Researcher: The target is a bacterial DUF5615 domain-containing protein: MTDIKLLADMNISPQTVTALQQQGLDIIRVSEVMDGTASDLEILEFARQENRVIVTQDLDFSMLLALGGYNKPSLITLRLSLTDPNIVTQKLIDTIPQVEQILTEGGAVTIEDASVRTRRLPMR

The starting minibinder is: QNLLNGDYKADARRVIKMMLFDLGIDGVTDETEEKMIDDLARKYKKLGLGATLREQMKATAEVLKKYFPDADFAYIDKTLQ

Modeller: All structures and binding outcomes here are computed predictions, not measurements.

Researcher: The first round puts phenylalanine in place of Tyr44, in the binder's second helix. What happens?

Modeller: It gives a large predicted gain and becomes the reference, the design that later mutations build on. Either ring rests against target Leu67, so removing the hydroxyl probably suits a nonpolar setting. Binder Val15 and Leu53 also pick up target Met63, while binder Leu3 loses contacts.

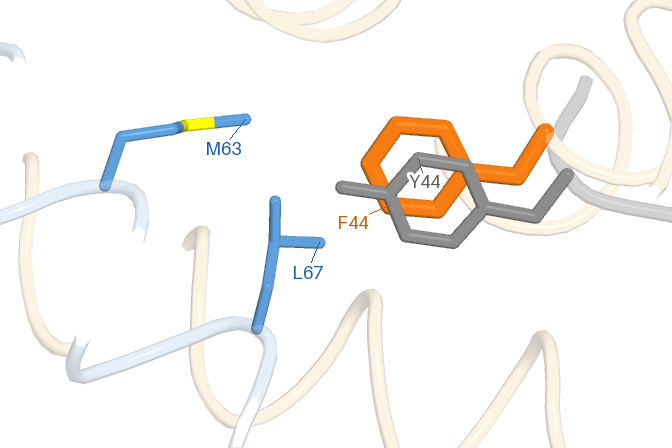
Phenylalanine (orange) in place of Tyr44 (gray), with target Met63 and Leu67 (blue). Here and below, any dashes link polar atoms that lie close in one sampled model; the description keeps to bonds found in a majority of the models.

Researcher: What about lysine in place of Thr60, in the third helix?

Modeller: Predicted binding is about unchanged, so threonine stays. It only grazes target Met63, whereas lysine lies against it. However, binder Met19 loses target Ser62 and Met63, which may cancel any benefit.

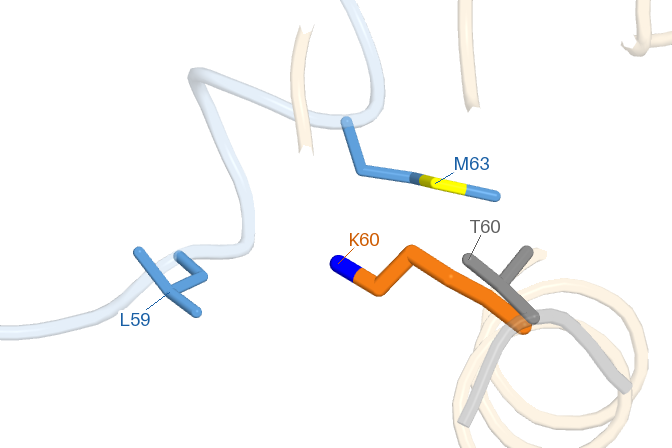
Lysine in place of Thr60, with target Leu59 and Met63.

Researcher: And alanine in place of Met18, in the first helix?

Modeller: That is a large predicted loss, and it is dropped. Methionine spreads across target Ser62, Ala66, Ala108 and Met123, while alanine reaches only Met123. A methyl group likely leaves a gap where the long, flexible side chain fitted.

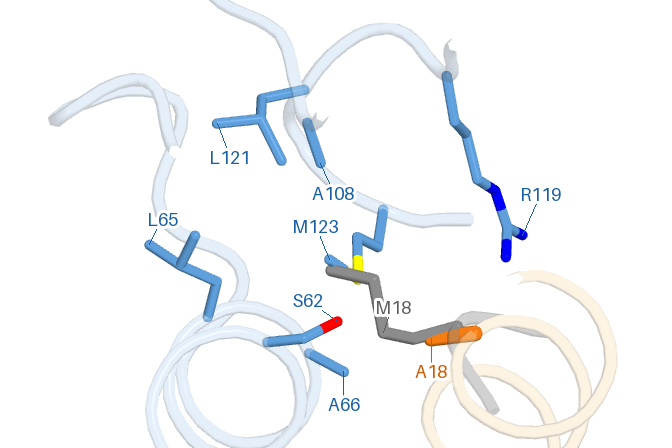
Alanine in place of Met18, with target residues including Ser62, Ala66, Ala108 and Met123.

Researcher: How does tyrosine in place of Phe21 fare, further along that helix?

Modeller: It performs about level in silico and is not kept. Both rings sit against target Ala108, Arg117, Thr118 and Arg119. Tyrosine adds hydrogen bonds, including to target Thr110, but binder Asp22 loses its own bond to that threonine, suggesting an even trade.

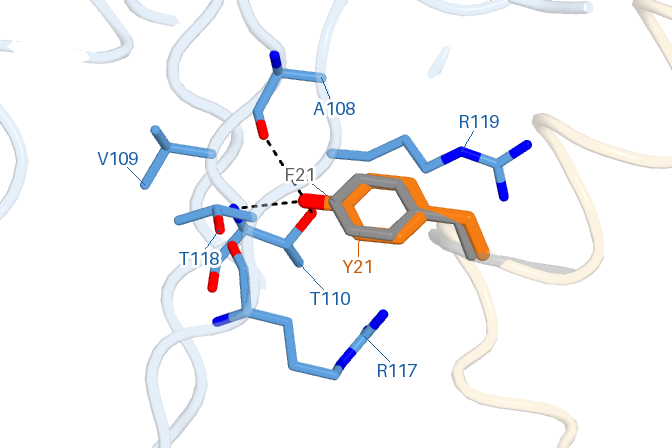
Tyrosine in place of Phe21, with target residues including Ala108, Thr110, Arg117 and Arg119.

Researcher: Next come glutamine in place of Asp11, in the first helix, and phenylalanine in place of Tyr75, in the fourth.

Modeller: Predicted binding is improved, and both join the reference. Aspartate hardly reaches target Leu67, whereas the longer glutamine donates a hydrogen bond to its backbone. Phenylalanine gives up tyrosine's bonds to the backbone of target Gln57 and Leu78, but stays against Gln57, Leu59 and Arg79 and adds Asp58 and Thr77. Either mutation, or both, could be responsible.

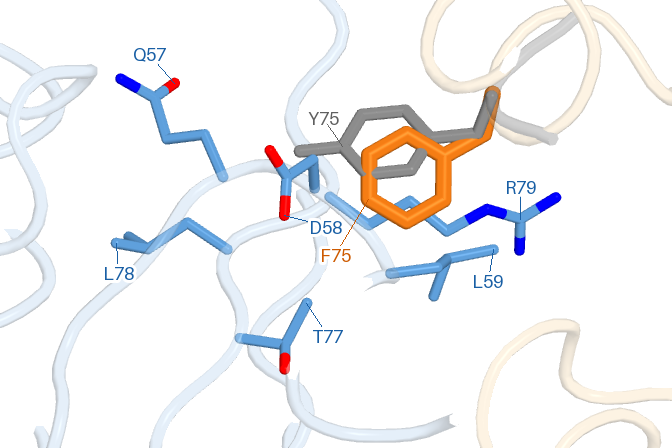
Phenylalanine in place of Tyr75, with target Gln57, Asp58, Leu59, Thr77, Leu78 and Arg79.

Researcher: What of alanine in place of Phe75 with isoleucine in place of Thr79, a helical turn away?

Modeller: The pair makes little predicted difference, so the reference stands. Of the ring's target contacts, alanine keeps only Leu59. Isoleucine retains threonine's contact with target Asp58 and extends to Leu59 and Asp60, while binder Asp72 forms a salt bridge with target Arg79. These additions may make up for the missing ring.

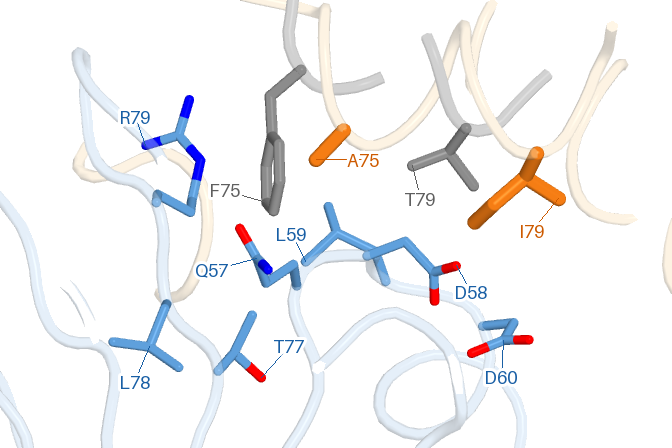
Alanine in place of Phe75 and isoleucine in place of Thr79, with target residues including Asp58, Leu59, Asp60 and Arg79.

Researcher: And histidine in place of Tyr67, in the binder's third helix?

Modeller: Predicted binding holds steady, and tyrosine remains. Neither side chain has a lasting contact with the target, which probably explains the indifference.

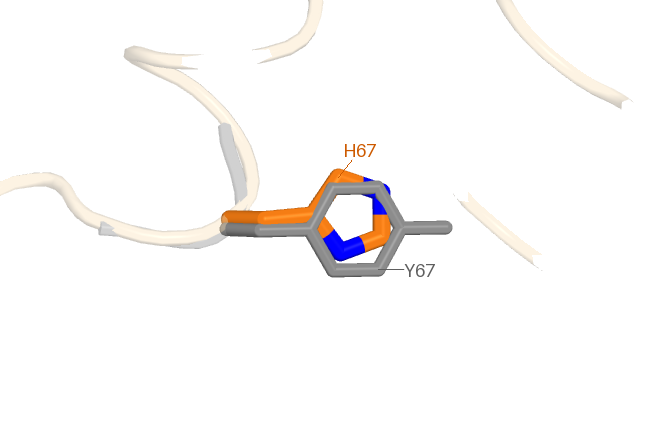
Histidine in place of Tyr67, with no target residue near enough to draw.

Researcher: Back in the first helix, what does leucine in place of Lys17 do?

Modeller: It roughly matches the reference in silico and is set aside. Both residues touch target Met123 and Arg124. Leucine removes a positive charge near target Arg119, but that repulsion apparently costs little.

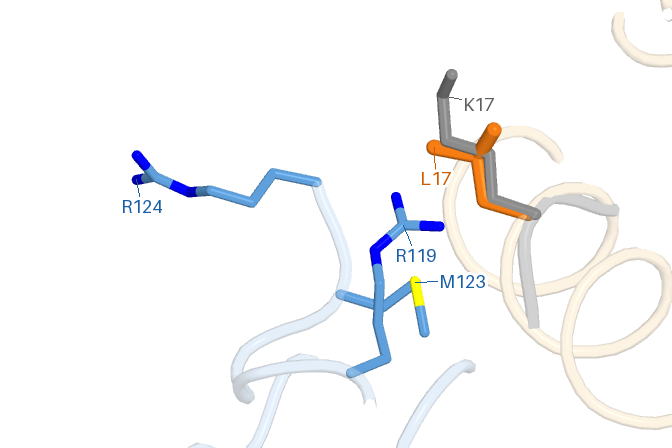
Leucine in place of Lys17, with target Arg119, Met123 and Arg124.

Researcher: Suppose alanine in place of Met18 comes together with aspartate in place of Phe21.

Modeller: That design underperforms in silico, and neither mutation is kept. Alanine again loses target Ser62 and Ala66. Aspartate forms a salt bridge with target Arg117 and still touches Arg119, but lacks the ring's contacts with Ala108, Thr110 and Thr118. The charge pair seems insufficient to replace so much nonpolar surface. Since the alanine is harmful alone, aspartate's own effect is unclear.

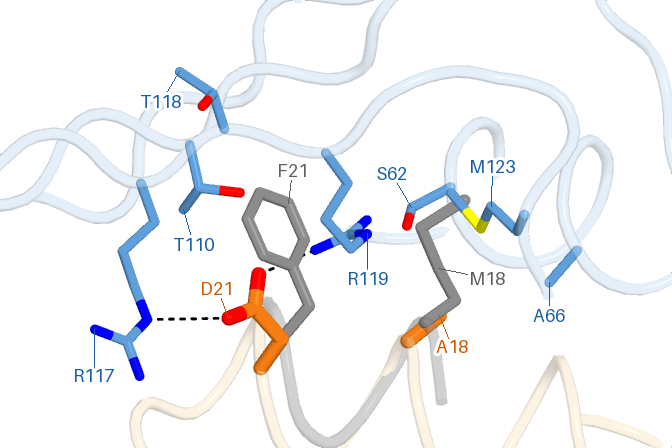
Aspartate in place of Phe21 and alanine in place of Met18, with target residues including Ser62, Ala66, Arg117 and Met123.

Researcher: How about tryptophan in place of Leu23, at the end of the first helix, with methionine in place of Thr60?

Modeller: There is no clear predicted gain or loss, so both are left out. Leucine's backbone hydrogen bond to target Arg79 gives way to tryptophan lying against Leu59 and Arg79, and methionine settles onto target Met63. Meanwhile binder Phe21 loses target Thr110, so the added bulk may simply redistribute contact.

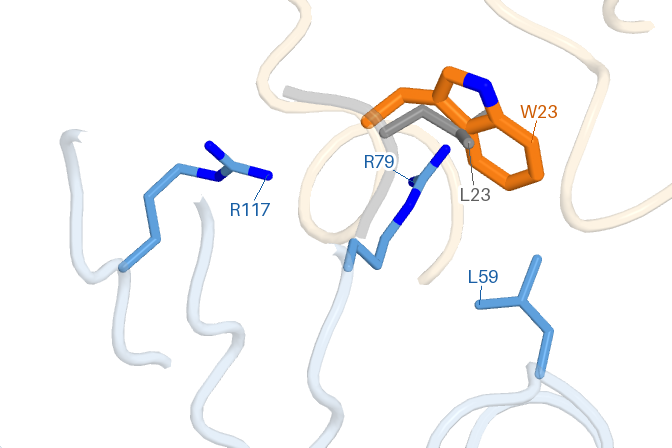
Tryptophan in place of Leu23, with target Leu59, Arg79 and Arg117.

Researcher: What follows from isoleucine in place of Leu3, in the binder's opening loop?

Modeller: Predicted binding is much the same, and leucine stays. Isoleucine keeps target Leu64 and Leu67 but loses Leu41. This leucine-rich patch appears to accept either branched shape.

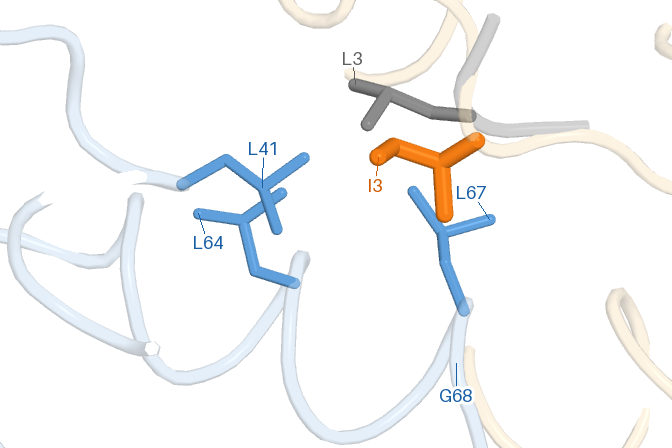
Isoleucine in place of Leu3, with target Leu41, Leu64, Leu67 and Gly68.

Researcher: And glutamate in place of Arg14, in the first helix?

Modeller: Predicted binding is reduced, so arginine is retained. It hydrogen-bonds to the backbone of target Ala66 and Leu67 and lies along Ala66, Gly69 and Met123. Glutamate merely touches Ala66. The likely reason is that backbone carbonyls need a hydrogen-bond donor, which arginine supplies and the shorter, negatively charged glutamate cannot.

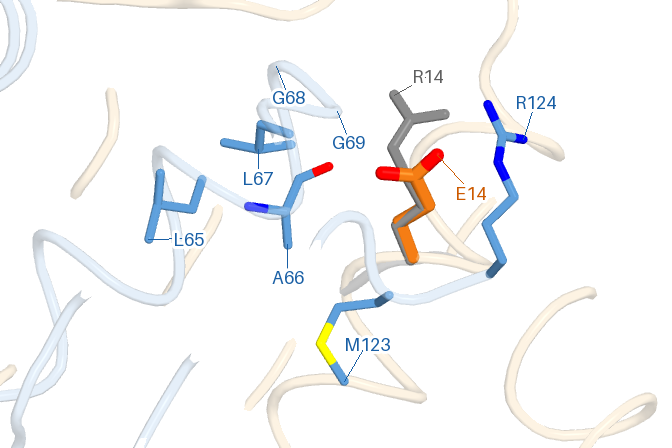
Glutamate in place of Arg14, with target residues including Ala66, Leu67, Gly69 and Met123.

Researcher: What does the round with serine in place of Lys17 show?

Modeller: The two designs are about even in silico, and the reference keeps lysine. Serine exchanges the contacts with target Met123 and Arg124 for a hydrogen bond to Arg119. With charged, nonpolar and small polar residues faring alike, this position looks permissive.

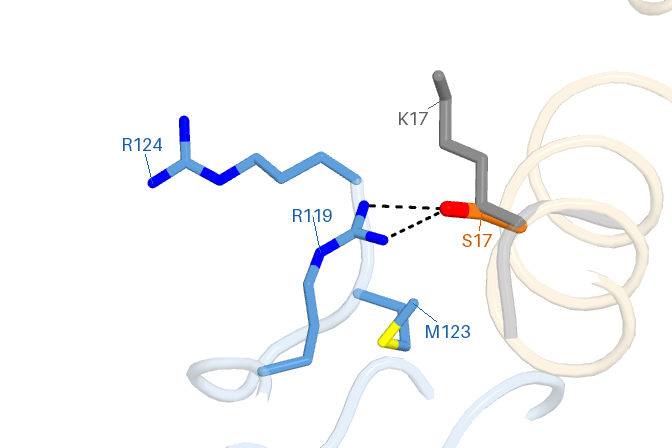
Serine in place of Lys17, with target Arg119, Met123 and Arg124.

Researcher: Now tryptophan in place of Met19, in the first helix, and tryptophan in place of Met57, in the third?

Modeller: Together they bring a predicted loss and are discarded. Position 19 keeps target Met63 but loses Ser62, while position 57 still meets target Leu59 and Met63. Nearby, binder Asp22 loses its hydrogen bond to target Thr110, and binder Leu53 leaves target Asp60. Rigid, bulky rings may fit this helix less well than flexible methionines, though neither mutation can be blamed separately.

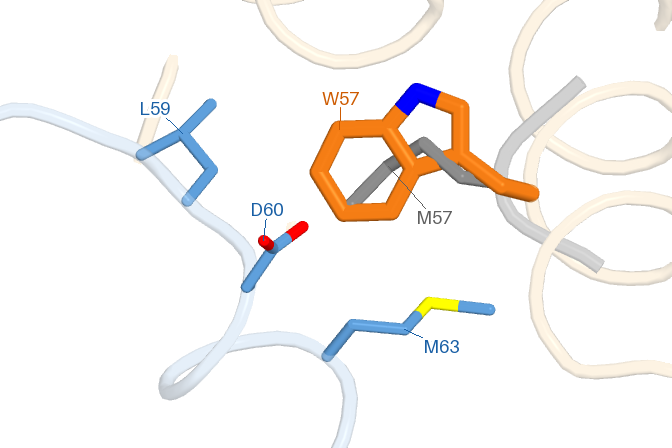
Tryptophan in place of Met57, with target Leu59, Asp60 and Met63.

Researcher: What about serine in place of Gly24, in the loop after the first helix?

Modeller: Predicted binding is essentially unchanged, so glycine stays. It only skims target Arg79 and Arg117, whereas serine hydrogen-bonds to both and to Glu112. Binder Asp26 also gains a salt bridge with target Arg117, while the backbone bond of binder Asp22 moves from Arg117 to Arg79. The contacts alone do not explain the flat result; perhaps the new bonds just replace bonds to water.

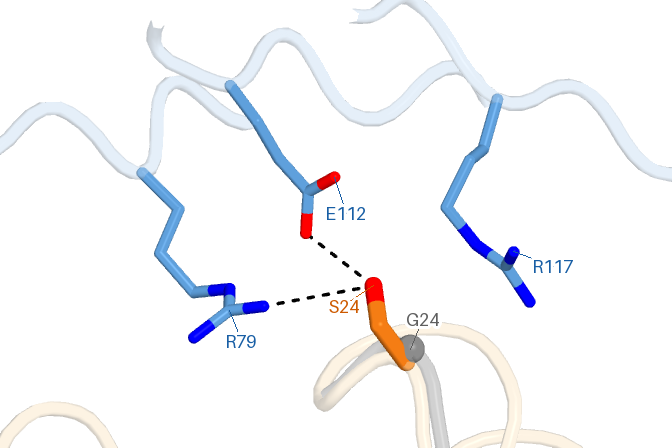
Serine in place of Gly24, with target Arg79, Glu112 and Arg117.

Researcher: And isoleucine in place of Gln56, in the third helix?

Modeller: It outperforms the reference in silico and is carried forward. Glutamine makes only glancing contact with target Met63 and Leu67, while isoleucine nestles against both. A branched hydrocarbon probably suits these nonpolar residues better than an amide does. Binder Thr60 also closes onto Met63, although binder Leu3 and Val15 give up some contact.

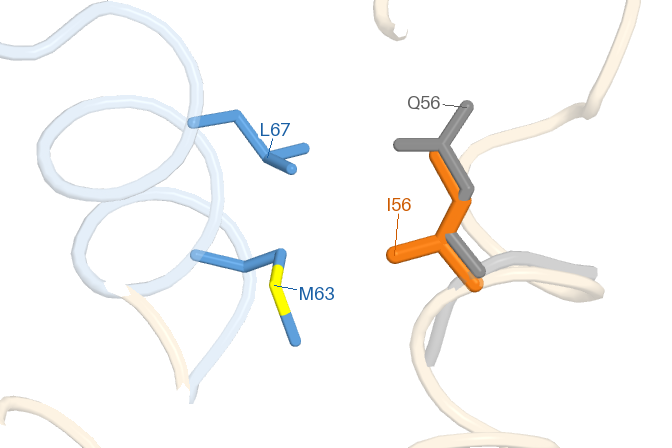
Isoleucine in place of Gln56, with target Met63 and Leu67.

Researcher: Which design comes out best overall?

Modeller: The one with glutamine in place of Asp11, phenylalanine in place of Tyr44, isoleucine in place of Gln56 and phenylalanine in place of Tyr75. It shows a large predicted gain over the start, and its interface is modelled with confidence.

Its sequence is: QNLLNGDYKAQARRVIKMMLFDLGIDGVTDETEEKMIDDLARKFKKLGLGATLREIMKATAEVLKKYFPDADFAFIDKTLQ

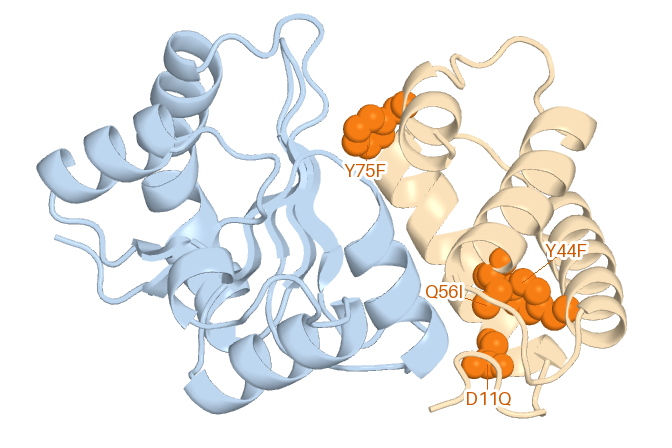
The final complex, with the target pale blue, the binder pale orange and side chains that differ from the start as orange spheres.

Researcher: So what does this target want from a binder?

Modeller: The predictions favor nonpolar cover for the target helix bearing Met63 and Leu67, most clearly from binder Phe44 and Ile56. On the binder's first helix, they favor a long hydrophobic side chain at 18 and a long hydrogen-bond donor at 14, facing the backbone of target Ala66 and Leu67.

The best model also sets an aromatic ring at 21 against the target's strands, where phenylalanine and tyrosine serve about equally, and bonds binder Asp22 to target Ser62 and Thr110, though that aspartate is never varied. Binder Gln11 and Phe75 are favored as a pair, and the ring at 75 can be spared when isoleucine occupies 79.

The predictions argue against alanine at 18, glutamate at 14, and tryptophans at 19 and 57 together. Binder positions 3, 17, 24, 60 and 67 tolerate the mutations tried, and extra hydrogen bonds around the target's arginines bring no clear predicted gain.